# Reading a Nanobody Interface, One Swap at a Time

The most distinctive residue of this site is a tryptophan on a helix of the target, within reach of a binder. It offers a broad aromatic face, while its helix also carries acidic and basic side chains close by. A good partner must therefore satisfy grease and charge together.

The target is 6-carboxy-5,6,7,8-tetrahydropterin synthase, a bacterial enzyme. The binder is a nanobody, a single antibody domain that makes contact mostly through three loops, CDR1, CDR2 and CDR3. Both chains are numbered sequentially from their first residue.

Target sequence: MLVSREFLLASAHNLPSYRGKCEKIHGHTYKLRITVEGEINEEGLAFDFKKLKEIVEEKVIKILDHTYLNEIIPVPSCENIAIWVWERLKDSLPLVEVRVWESPDTFVTLRIGKEGGE

Starting nanobody sequence: EVQLVESGGGLVQPGGSLRLSCAASGRSISSFSVGWFRQAPGQEREFVALIWSILGRTDYSDSAKGRFTISRDNAKNTVYLQMNSLKPEDTGVYFCAAINYAEGDKIYWGQGTQVTVSS

Predicted structure:
Amino acid sequence: MLVSREFLLASAHNLPSYRGKCEKIHGHTYKLRITVEGEINEEGLAFDFKKLKEIVEEKVIKILDHTYLNEIIPVPSCENIAIWVWERLKDSLPLVEVRVWESPDTFVTLRIGKEGGE
Amino acid sequence: EVQLVESGGGLVQPGGSLRLSCAASGRSISSFSVGWFRQAPGQEREFVALIWSILGRTDYSDSAKGRFTISRDNAKNTVYLQMNSLKPEDTGVYFCAAINYAEGDKIYWGQGTQVTVSS
């Protein structure tokens, strides 16, 4: 059974670019979806939503929210945010997927070493 | 604990090349994301290049793109920075830094290697 929670981040960033200036420093809201896999237990839960929230808040949100992402992720693209989040969580959760939205309809999805692997 | 030792710095003419090495000991470098940073006199340390622990993904600063290549050799427990088309503006002390994001926010720094680009 897959269990997901979504989180918001309000952060600022500046992406390196080989053209233009580098005046891309703006406040930005990202949405994250963290998906884990669990087996349904005797209480009917595949994974505790409260525990999922607490781990993601402690390891990801407290670090990234209200920050200049460049101080934490040198190139804070949507892809690299997803990779950073995966790395932060991979040993703490039965992680299946990280999804990062940079706008309501634009997102990156990261899955590593899961299905499709031989 | 991981220990990092940079090498390969030196004096080079503009347009020249150098290859920096960041040799790790104590732990396997394969579990770390590793970056190169540089600091010129009187300036703050700045990002140059990063290789992530997964996906073979690399990132570069604007000044490094197209000239520098970061790579990883897990068998030698070493990360490299190949620097081509060097300019006087590239002069500074180059540090490698390693972090395992799953273990927290601790960054392991090397002691640095001097790169001087001068005619």

The tryptophan is the target's Trp84. Around it lie the target's Ile83 and Asn80, the charged run Glu87, Arg88, Lys90 and Asp91, and a loop containing Ile73, Pro74 and Val75.

In the starting complex, the binder's CDR2 covers the greasy part. Its Trp52 sits against the target's Ile73, Asn80, Ile83 and Trp84, and its Ile54 and Leu55 both touch Ile83. Binder Ser53 hydrogen-bonds to Glu87, while Arg57 and Asp59 each hydrogen-bond to Asn80. From CDR3, Tyr101 lies against Trp84 and Glu87, the backbones of Tyr101 and Ala102 bond to the target's helix, and Asp105 forms a salt bridge with Arg88. Framework residue Phe47 rests on Pro74 and Val75.

Structures and outcomes alike are computed: they are what a structure prediction model expects, and real binding may differ. Each trial below is compared with the template, meaning the best design so far.

## Trial 1: p.Ile54Asp and p.Gly104Tyr

Assuming the binder acquires p.Ile54Asp and p.Gly104Tyr, the complex with the target is predicted to be far less stable. The template stayed as it was. Ile54, in CDR2, had touched the target's Ile83, Glu87 and Ile112; Gly104, in CDR3, had only brushed Arg88. With both swaps in place, the model gave no trustworthy placement for either new side chain. A likely reason is that aspartate brings a negative charge to a greasy spot beside the target's own Glu87, though the tyrosine may share the blame.

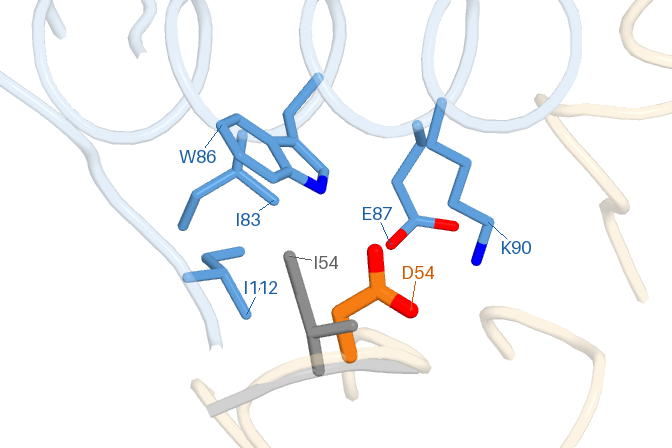
Close-up of p.Ile54Asp laid onto the earlier design's pose, with the old side chain gray, the new one orange and the target's Ile83, Trp86, Glu87, Lys90 and Ile112 blue. Dashes in these pictures mark polar contacts in a single prediction; the text follows the consensus of the predictions, so the two can differ.

## Trial 2: p.Ser53Arg

Following p.Ser53Arg, the complex with the target is predicted to be more stable, and the swap was carried into the template. Binder Ser53, in CDR2, had made a hydrogen bond to the target's Glu87. Arg53 replaced it with a salt bridge to the same residue and also lay against Lys90. Opposite charges probably account for the gain, apparently outweighing the cost of placing arginine near a lysine of like charge.

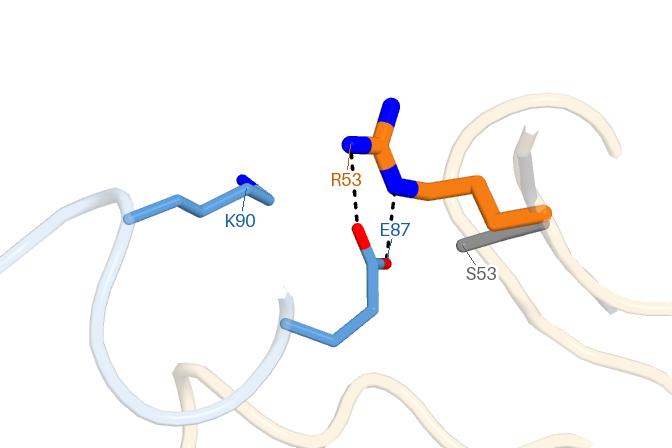
Close-up of p.Ser53Arg with the target's Glu87 and Lys90.

## Trial 3: p.Ile54Val and p.Asp105Asn

Under p.Ile54Val and p.Asp105Asn, predicted affinity for the target goes down sharply, so neither swap was kept. Binder Ile54 had been in contact with Ile83, Glu87 and Ile112, and binder Asp105, in CDR3, had held a salt bridge with the target's Arg88. The modelled variant offered no reliable position for Val54 or Asn105. Asparagine is uncharged and cannot form that salt bridge, which may be part of the reason. Valine is also smaller than isoleucine, and this trial cannot separate the two effects.

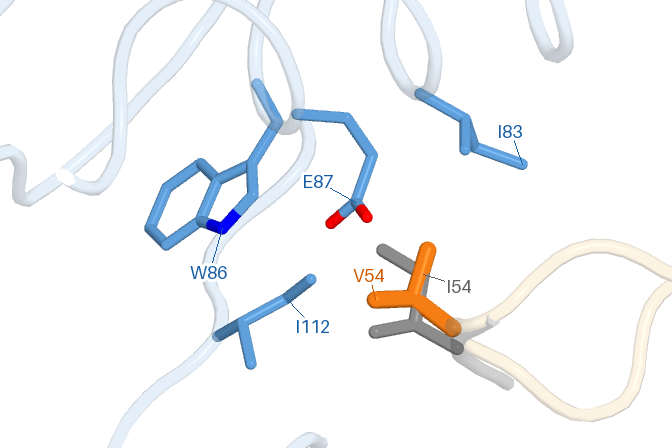
Close-up of p.Ile54Val laid onto the earlier design's pose, with the target's Ile83, Trp86, Glu87 and Ile112.

## Trial 4: p.Ser33Gln and p.Arg57Lys

Relative to the template, p.Ser33Gln and p.Arg57Lys together seem to favor complex formation with the target, by the model's estimate. Both were carried forward. Binder Ser33, in CDR1, had made no lasting contact, whereas Gln33 hydrogen-bonded to the target's Glu87. At position 57, in CDR2, lysine did what arginine had done, bonding to Asn80 and touching Ile83. Binder Tyr101 lost its contact with Arg88. The new polar contact from Gln33 is a plausible source of the improvement, but the swaps were made together and the credit stays shared.

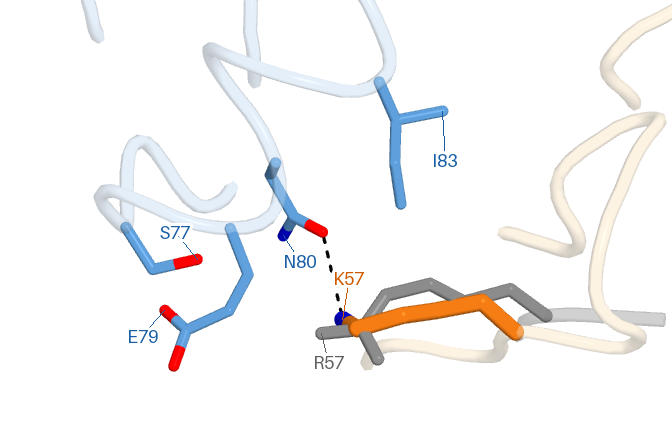
Close-up of p.Arg57Lys with the target's Ser77, Glu79, Asn80 and Ile83.

## Trial 5: p.Arg53Ser

The p.Arg53Ser variant is a predicted drop: it is expected to bind the target less well, and the template kept its arginine. This swap restored the starting residue at position 53, now alongside Gln33 and Lys57. The salt bridge to the target's Glu87 gave way to a hydrogen bond, and the contact with Lys90 disappeared. Binder Trp52 gained a hydrogen bond to Asn80 and Tyr101 touched Arg88 again, yet neither made up the difference. Serine carries no charge to set against Glu87, which probably explains the loss and agrees with the earlier trial at this position.

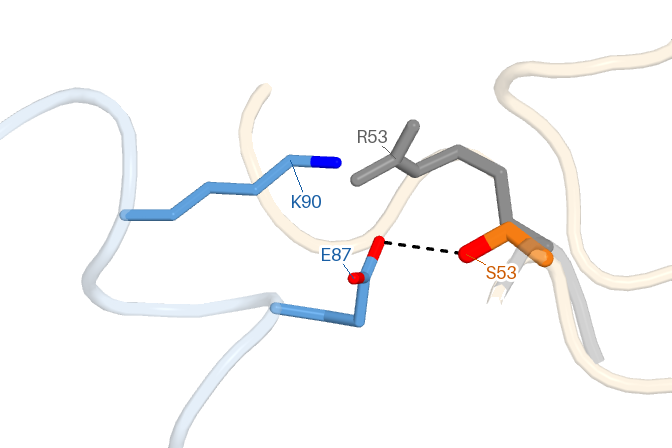
Close-up of p.Arg53Ser with the target's Glu87 and Lys90.

## Trial 6: p.Leu55Phe

Assuming the binder acquires p.Leu55Phe, the complex with the target is predicted to be about as stable as before. The template kept leucine. Binder Leu55, in CDR2, had touched only Ile83. Phe55 held that contact and added Leu110, Lys114 and Glu115, along with a backbone-to-backbone hydrogen bond to Glu115. Trp52 gained a hydrogen bond to Asn80, while Ile54 lost its contact with Ile112. The contacts do not explain why so much extra touching brought no predicted benefit.

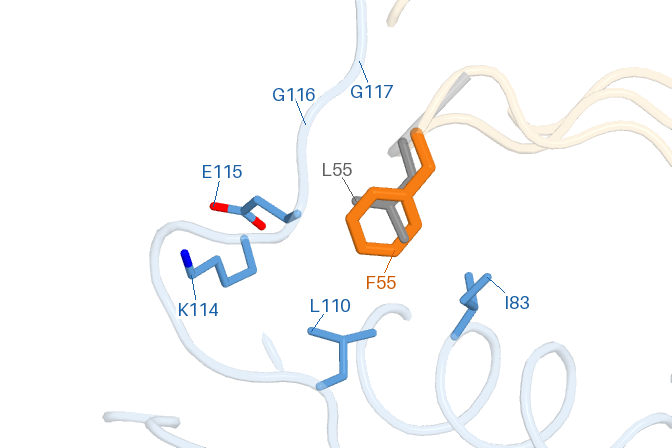
Close-up of p.Leu55Phe with the target's Ile83, Leu110, Lys114, Glu115, Gly116 and Gly117.

## Trial 7: p.Ile54Ala

Following p.Ile54Ala, the complex with the target is predicted to be less stable, and the swap was dropped. Here position 54 changed alone. Isoleucine had made firm contact with the target's Ile83, Glu87 and Ile112; alanine managed only glancing contact with Ile83, Glu87 and Glu115. Alanine is nonpolar too, so the likely shortfall is size: it has too little side chain to cover the greasy surface.

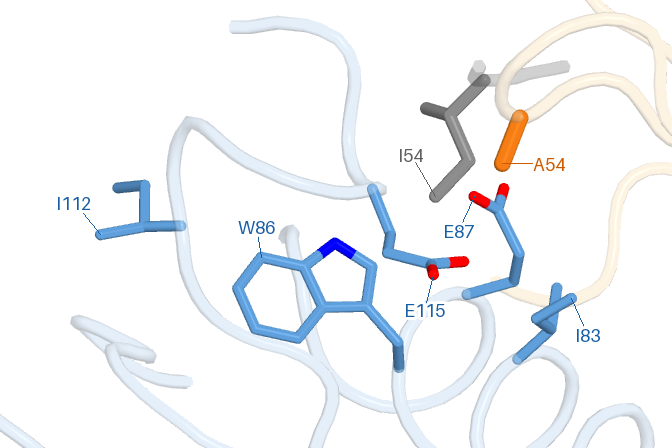
Close-up of p.Ile54Ala with the target's Ile83, Trp86, Glu87, Ile112 and Glu115.

## Trial 8: p.Gln33Arg

Under p.Gln33Arg, predicted affinity for the target goes down by a wide margin, and glutamine stayed in the template. Gln33 had hydrogen-bonded to the target's Glu87; for Arg33 the model found no dependable arrangement. An arginine near a glutamate looks sensible on paper, so the result is instructive. One possible reason is that the binder's Arg53 already serves Glu87, leaving a second positive charge nearby with little to neutralize it. The contacts cannot confirm this.

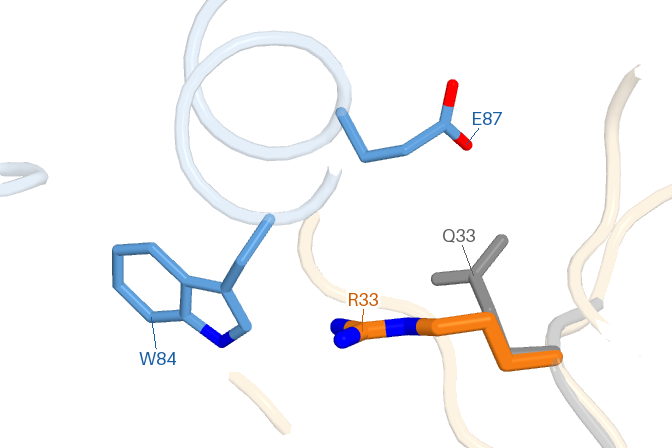
Close-up of p.Gln33Arg laid onto the earlier design's pose, with the target's Trp84 and Glu87.

## Trial 9: p.Ala102Arg and p.Asp105Glu

Relative to the template, p.Ala102Arg and p.Asp105Glu seem to disfavor complex formation with the target, and the predicted loss is large. Neither was kept. Binder Ala102, in CDR3, had paired backbone to backbone with Glu87 and rested against Lys90 and Asp91, while Asp105 had bridged to Arg88. Neither replacement was placed with any confidence. Arginine is much bulkier than alanine and shares its charge with the nearby Lys90, which may have hurt. Glutamate keeps the acid but is longer, and its own effect remains hidden.

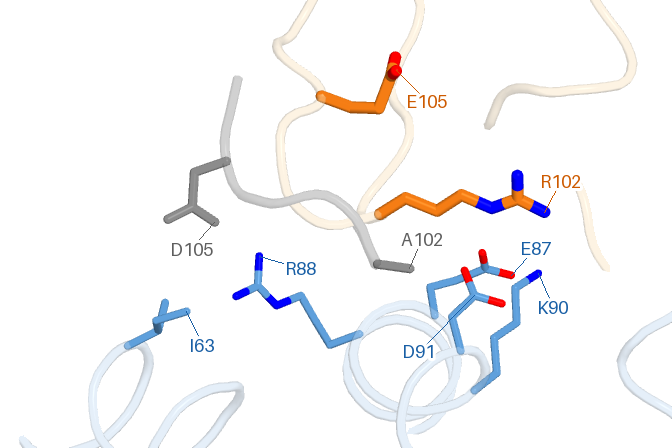
Close-up of p.Ala102Arg and p.Asp105Glu with the target's Ile63, Glu87, Arg88, Lys90 and Asp91.

## Trial 10: p.Trp52Ser

The p.Trp52Ser variant is a predicted drop, and a steep one: it is expected to bind the target much less well. Tryptophan remained in the template. Trp52 is the CDR2 residue that had covered the target's Ile73, Asn80, Ile83 and Trp84 at once. With serine there, the model no longer produced a convincing complex. Serine is small and polar, so it probably cannot replace that broad aromatic contact.

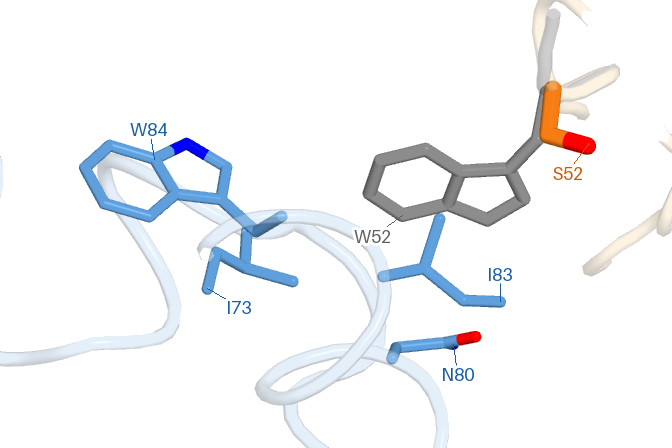
Close-up of p.Trp52Ser laid onto the earlier design's pose, with the target's Ile73, Asn80, Ile83 and Trp84.

## Trial 11: p.Asp105Gly

Assuming the binder acquires p.Asp105Gly, the complex with the target is predicted to be less stable, so aspartate was retained. The salt bridge to the target's Arg88 was gone, leaving glycine with only a passing touch. Next door, Gly104 lost its backbone hydrogen bond to Arg88, and in CDR2 Ile54 lost Glu87 and Ile112. Leu55 gained contact with Glu115. With this position changed alone, losing the negative charge opposite Arg88 is the likeliest cause.

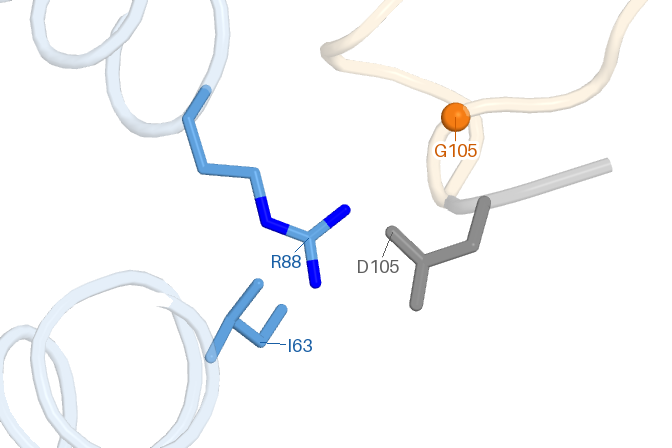
Close-up of p.Asp105Gly with the target's Ile63 and Arg88.

## Trial 12: p.Trp52Lys and p.Ala102Glu

Following p.Trp52Lys and p.Ala102Glu, the complex with the target is predicted to be far less stable. The template was unchanged. The swaps struck two established contacts: Trp52 against Ile73, Asn80, Ile83 and Trp84, and Ala102 against Lys90 and Asp91, with its backbone paired to Glu87. Neither new residue received a believable position. Lysine has no aromatic face to offer the greasy patch, a probable contributor, but the share due to Glu102 is unknown.

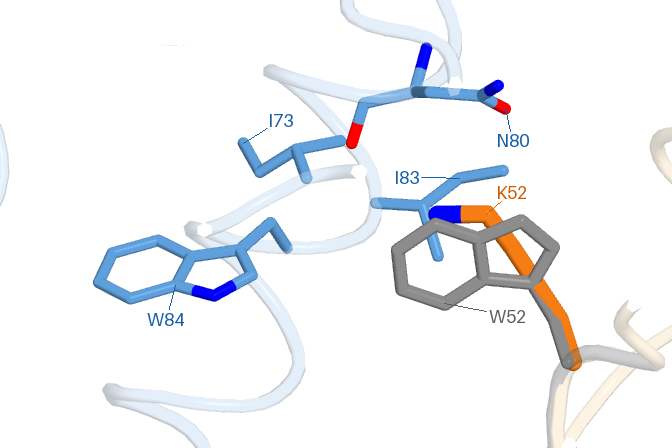
Close-up of p.Trp52Lys laid onto the earlier design's pose, with the target's Ile73, Asn80, Ile83 and Trp84.

## Trial 13: p.Asp59Asn and p.Gly104Glu

Under p.Asp59Asn and p.Gly104Glu, predicted affinity for the target goes down heavily, and both swaps were set aside. Asn59, in CDR2, kept Asp59's contact with the target's Val75 and its hydrogen bond to Asn80. Glu104 lost glycine's backbone bond to Arg88 and merely grazed that residue. Other losses followed: Gln33 touched Glu87 but no longer hydrogen-bonded to it, Ala102 lost its backbone pairing with Glu87, and Phe47 left Val75. The bulk of glutamate may have disturbed CDR3, though the paired swaps leave this unproven.

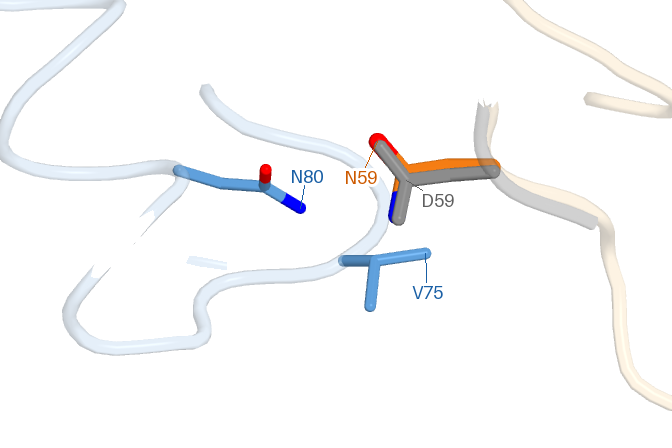
Close-up of p.Asp59Asn with the target's Val75 and Asn80.

## Trial 14: p.Leu55Tyr and p.Lys57Ser

Relative to the template, p.Leu55Tyr and p.Lys57Ser seem to disfavor complex formation with the target, again by a large predicted margin. Leucine and lysine stayed. Leu55 had touched Ile83; Lys57 had touched it too and had hydrogen-bonded to Asn80. The model could not settle where Tyr55 or Ser57 should go. Serine is much shorter than lysine and may not reach the same partners, but tyrosine's part cannot be separated out.

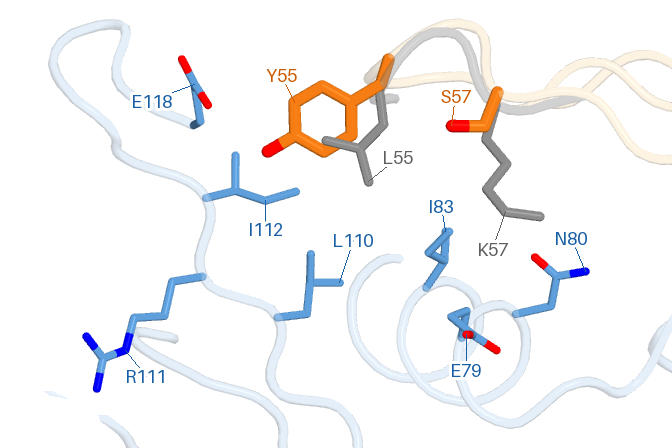
Close-up of p.Leu55Tyr and p.Lys57Ser laid onto the earlier design's pose, with the target's Glu79, Asn80, Ile83, Leu110, Arg111, Ile112 and Glu118.

## Trial 15: p.Ala102Tyr

The p.Ala102Tyr variant is a predicted drop, expected to bind the target far less well, and alanine was kept. This trial changed position 102 alone. Ala102 had paired its backbone with Glu87 while resting on Lys90 and Asp91; Tyr102 had no well-defined place in the model. Tyrosine is far larger, so the likely problem is lack of room where the binder's backbone runs close to the target.

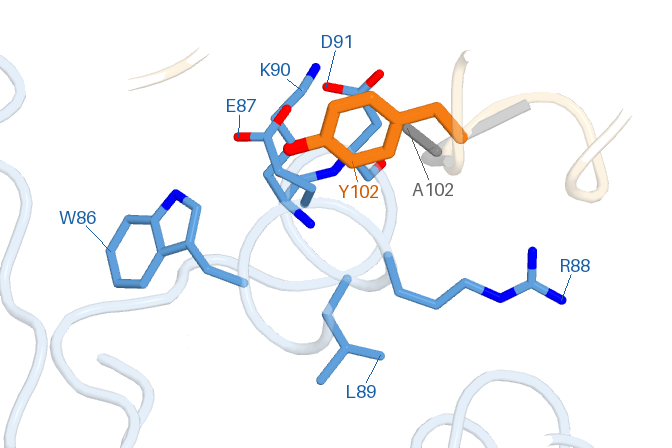
Close-up of p.Ala102Tyr laid onto the earlier design's pose, with the target's Trp86, Glu87, Arg88, Leu89, Lys90 and Asp91.

## Trial 16: p.Asp59Pro

Assuming the binder acquires p.Asp59Pro, the complex with the target is predicted to be far less stable. The template held on to aspartate. Asp59 had touched the target's Val75 and hydrogen-bonded to Asn80, and the model found no firm footing for Pro59. Proline's side chain is nonpolar and cannot make that hydrogen bond, a reasonable explanation for at least part of the loss.

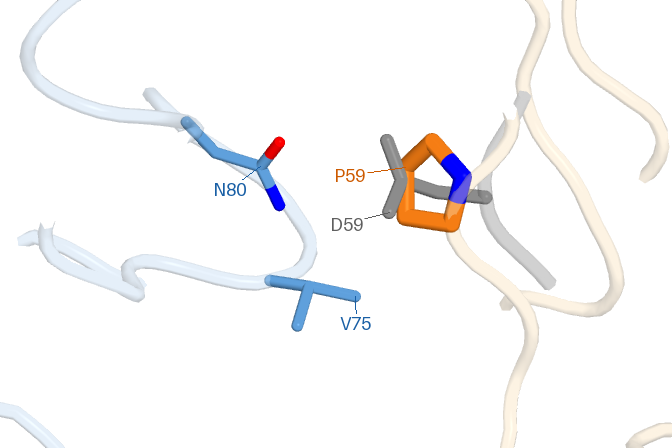
Close-up of p.Asp59Pro with the target's Val75 and Asn80.

## Trial 17: p.Asp59Gln and p.Gly104Ser

Following p.Asp59Gln and p.Gly104Ser, the complex with the target is predicted to be far less stable, and neither swap entered the template. Asp59 had served Val75 and Asn80, and the backbone of Gly104 had bonded to Arg88. Neither Gln59 nor Ser104 came out with a clear pose. Glutamine can still hydrogen-bond but is longer and uncharged, which may matter. The contacts do not show which swap did the harm.

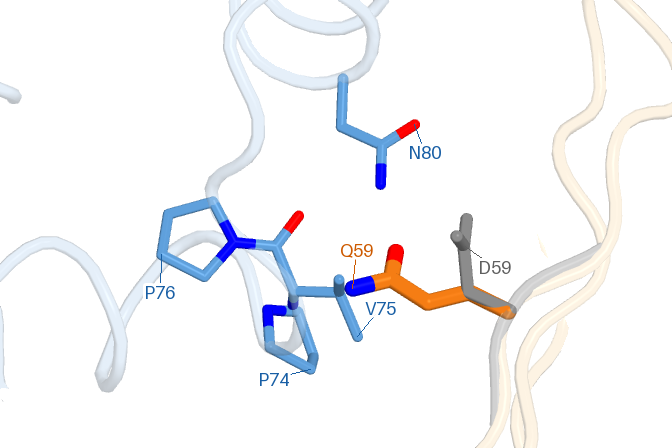
Close-up of p.Asp59Gln laid onto the earlier design's pose, with the target's Pro74, Val75, Pro76 and Asn80.

## Trial 18: p.Tyr101Leu and p.Ile107Trp

Under p.Tyr101Leu and p.Ile107Trp, predicted affinity for the target goes up, and both swaps joined the template. Leu101, in CDR3, kept everything listed for Tyr101: contact with the target's Trp84 and Glu87, and a backbone hydrogen bond to Arg88. Position 107 made no steady contact with the target before or after. The contacts therefore do not explain the gain, and it cannot be assigned to either swap.

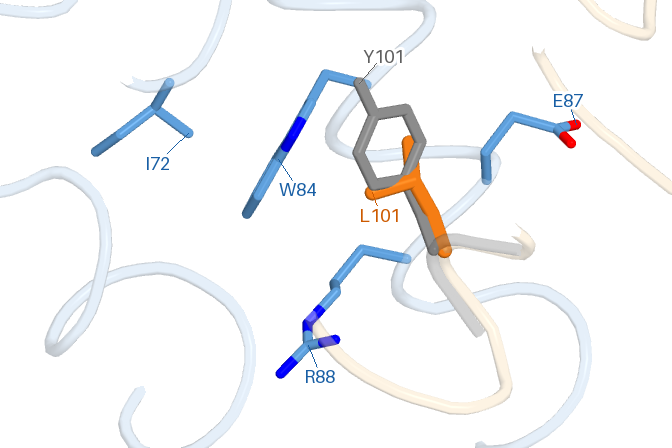
Close-up of p.Tyr101Leu with the target's Ile72, Trp84, Glu87 and Arg88.

## The final design

The last template is the overall best. It carries p.Ser33Gln, p.Ser53Arg, p.Arg57Lys, p.Tyr101Leu and p.Ile107Trp, and is predicted to bind far better than the starting nanobody.

Final nanobody sequence: EVQLVESGGGLVQPGGSLRLSCAASGRSISSFQVGWFRQAPGQEREFVALIWRILGKTDYSDSAKGRFTISRDNAKNTVYLQMNSLKPEDTGVYFCAAINLAEGDKWYWGQGTQVTVSS

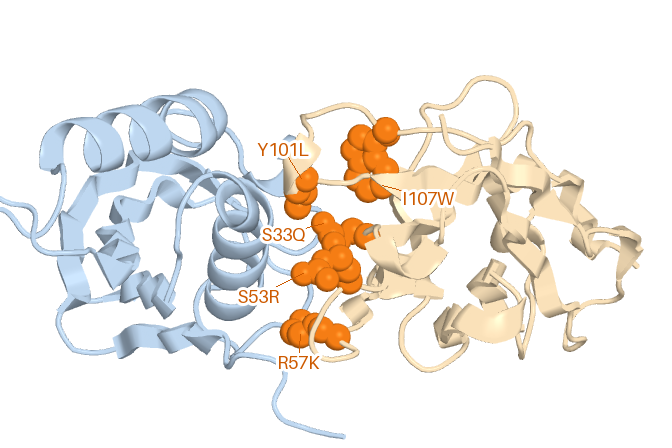
The whole final complex, with the target pale blue, the binder pale orange and the side chains that differ from the start shown as orange spheres.

## What this target wants from a binder

The predictions favor a broad aromatic residue at binder position 52, set against the target's Ile73, Asn80, Ile83 and Trp84. Serine alone was costly there, and lysine failed in company. Beside it, position 54 wants a nonpolar side chain larger than alanine. Isoleucine served best, although valine and aspartate were tried only with partners. Position 55 accepts leucine or phenylalanine about equally; tyrosine remains unresolved.

Glu87 on the target calls for a positive charge at position 53, where arginine beat serine in both directions. Gln33 complements it, but arginine at 33 is best avoided. At 57, lysine retained arginine's contacts with Asn80 and Ile83, while serine came with a poor result it may not have caused alone.

Position 59 favors aspartate, facing Val75 and Asn80. Proline is the clear thing to avoid; asparagine and glutamine were never tested singly. In CDR3, position 102 should stay small, since every larger replacement accompanied a large predicted loss and tyrosine did so alone. Glycine at 104 looks worth keeping for its backbone bond to Arg88, with the caution that all its swaps were paired.

Aspartate at 105 outperformed glycine, consistent with its charge facing Arg88. That salt bridge is not among the final design's listed contacts, however, so its importance there is less certain. Leucine at 101 suits the face of Trp84 and belongs to the best design, but its separate value, like that of Trp107, is still open.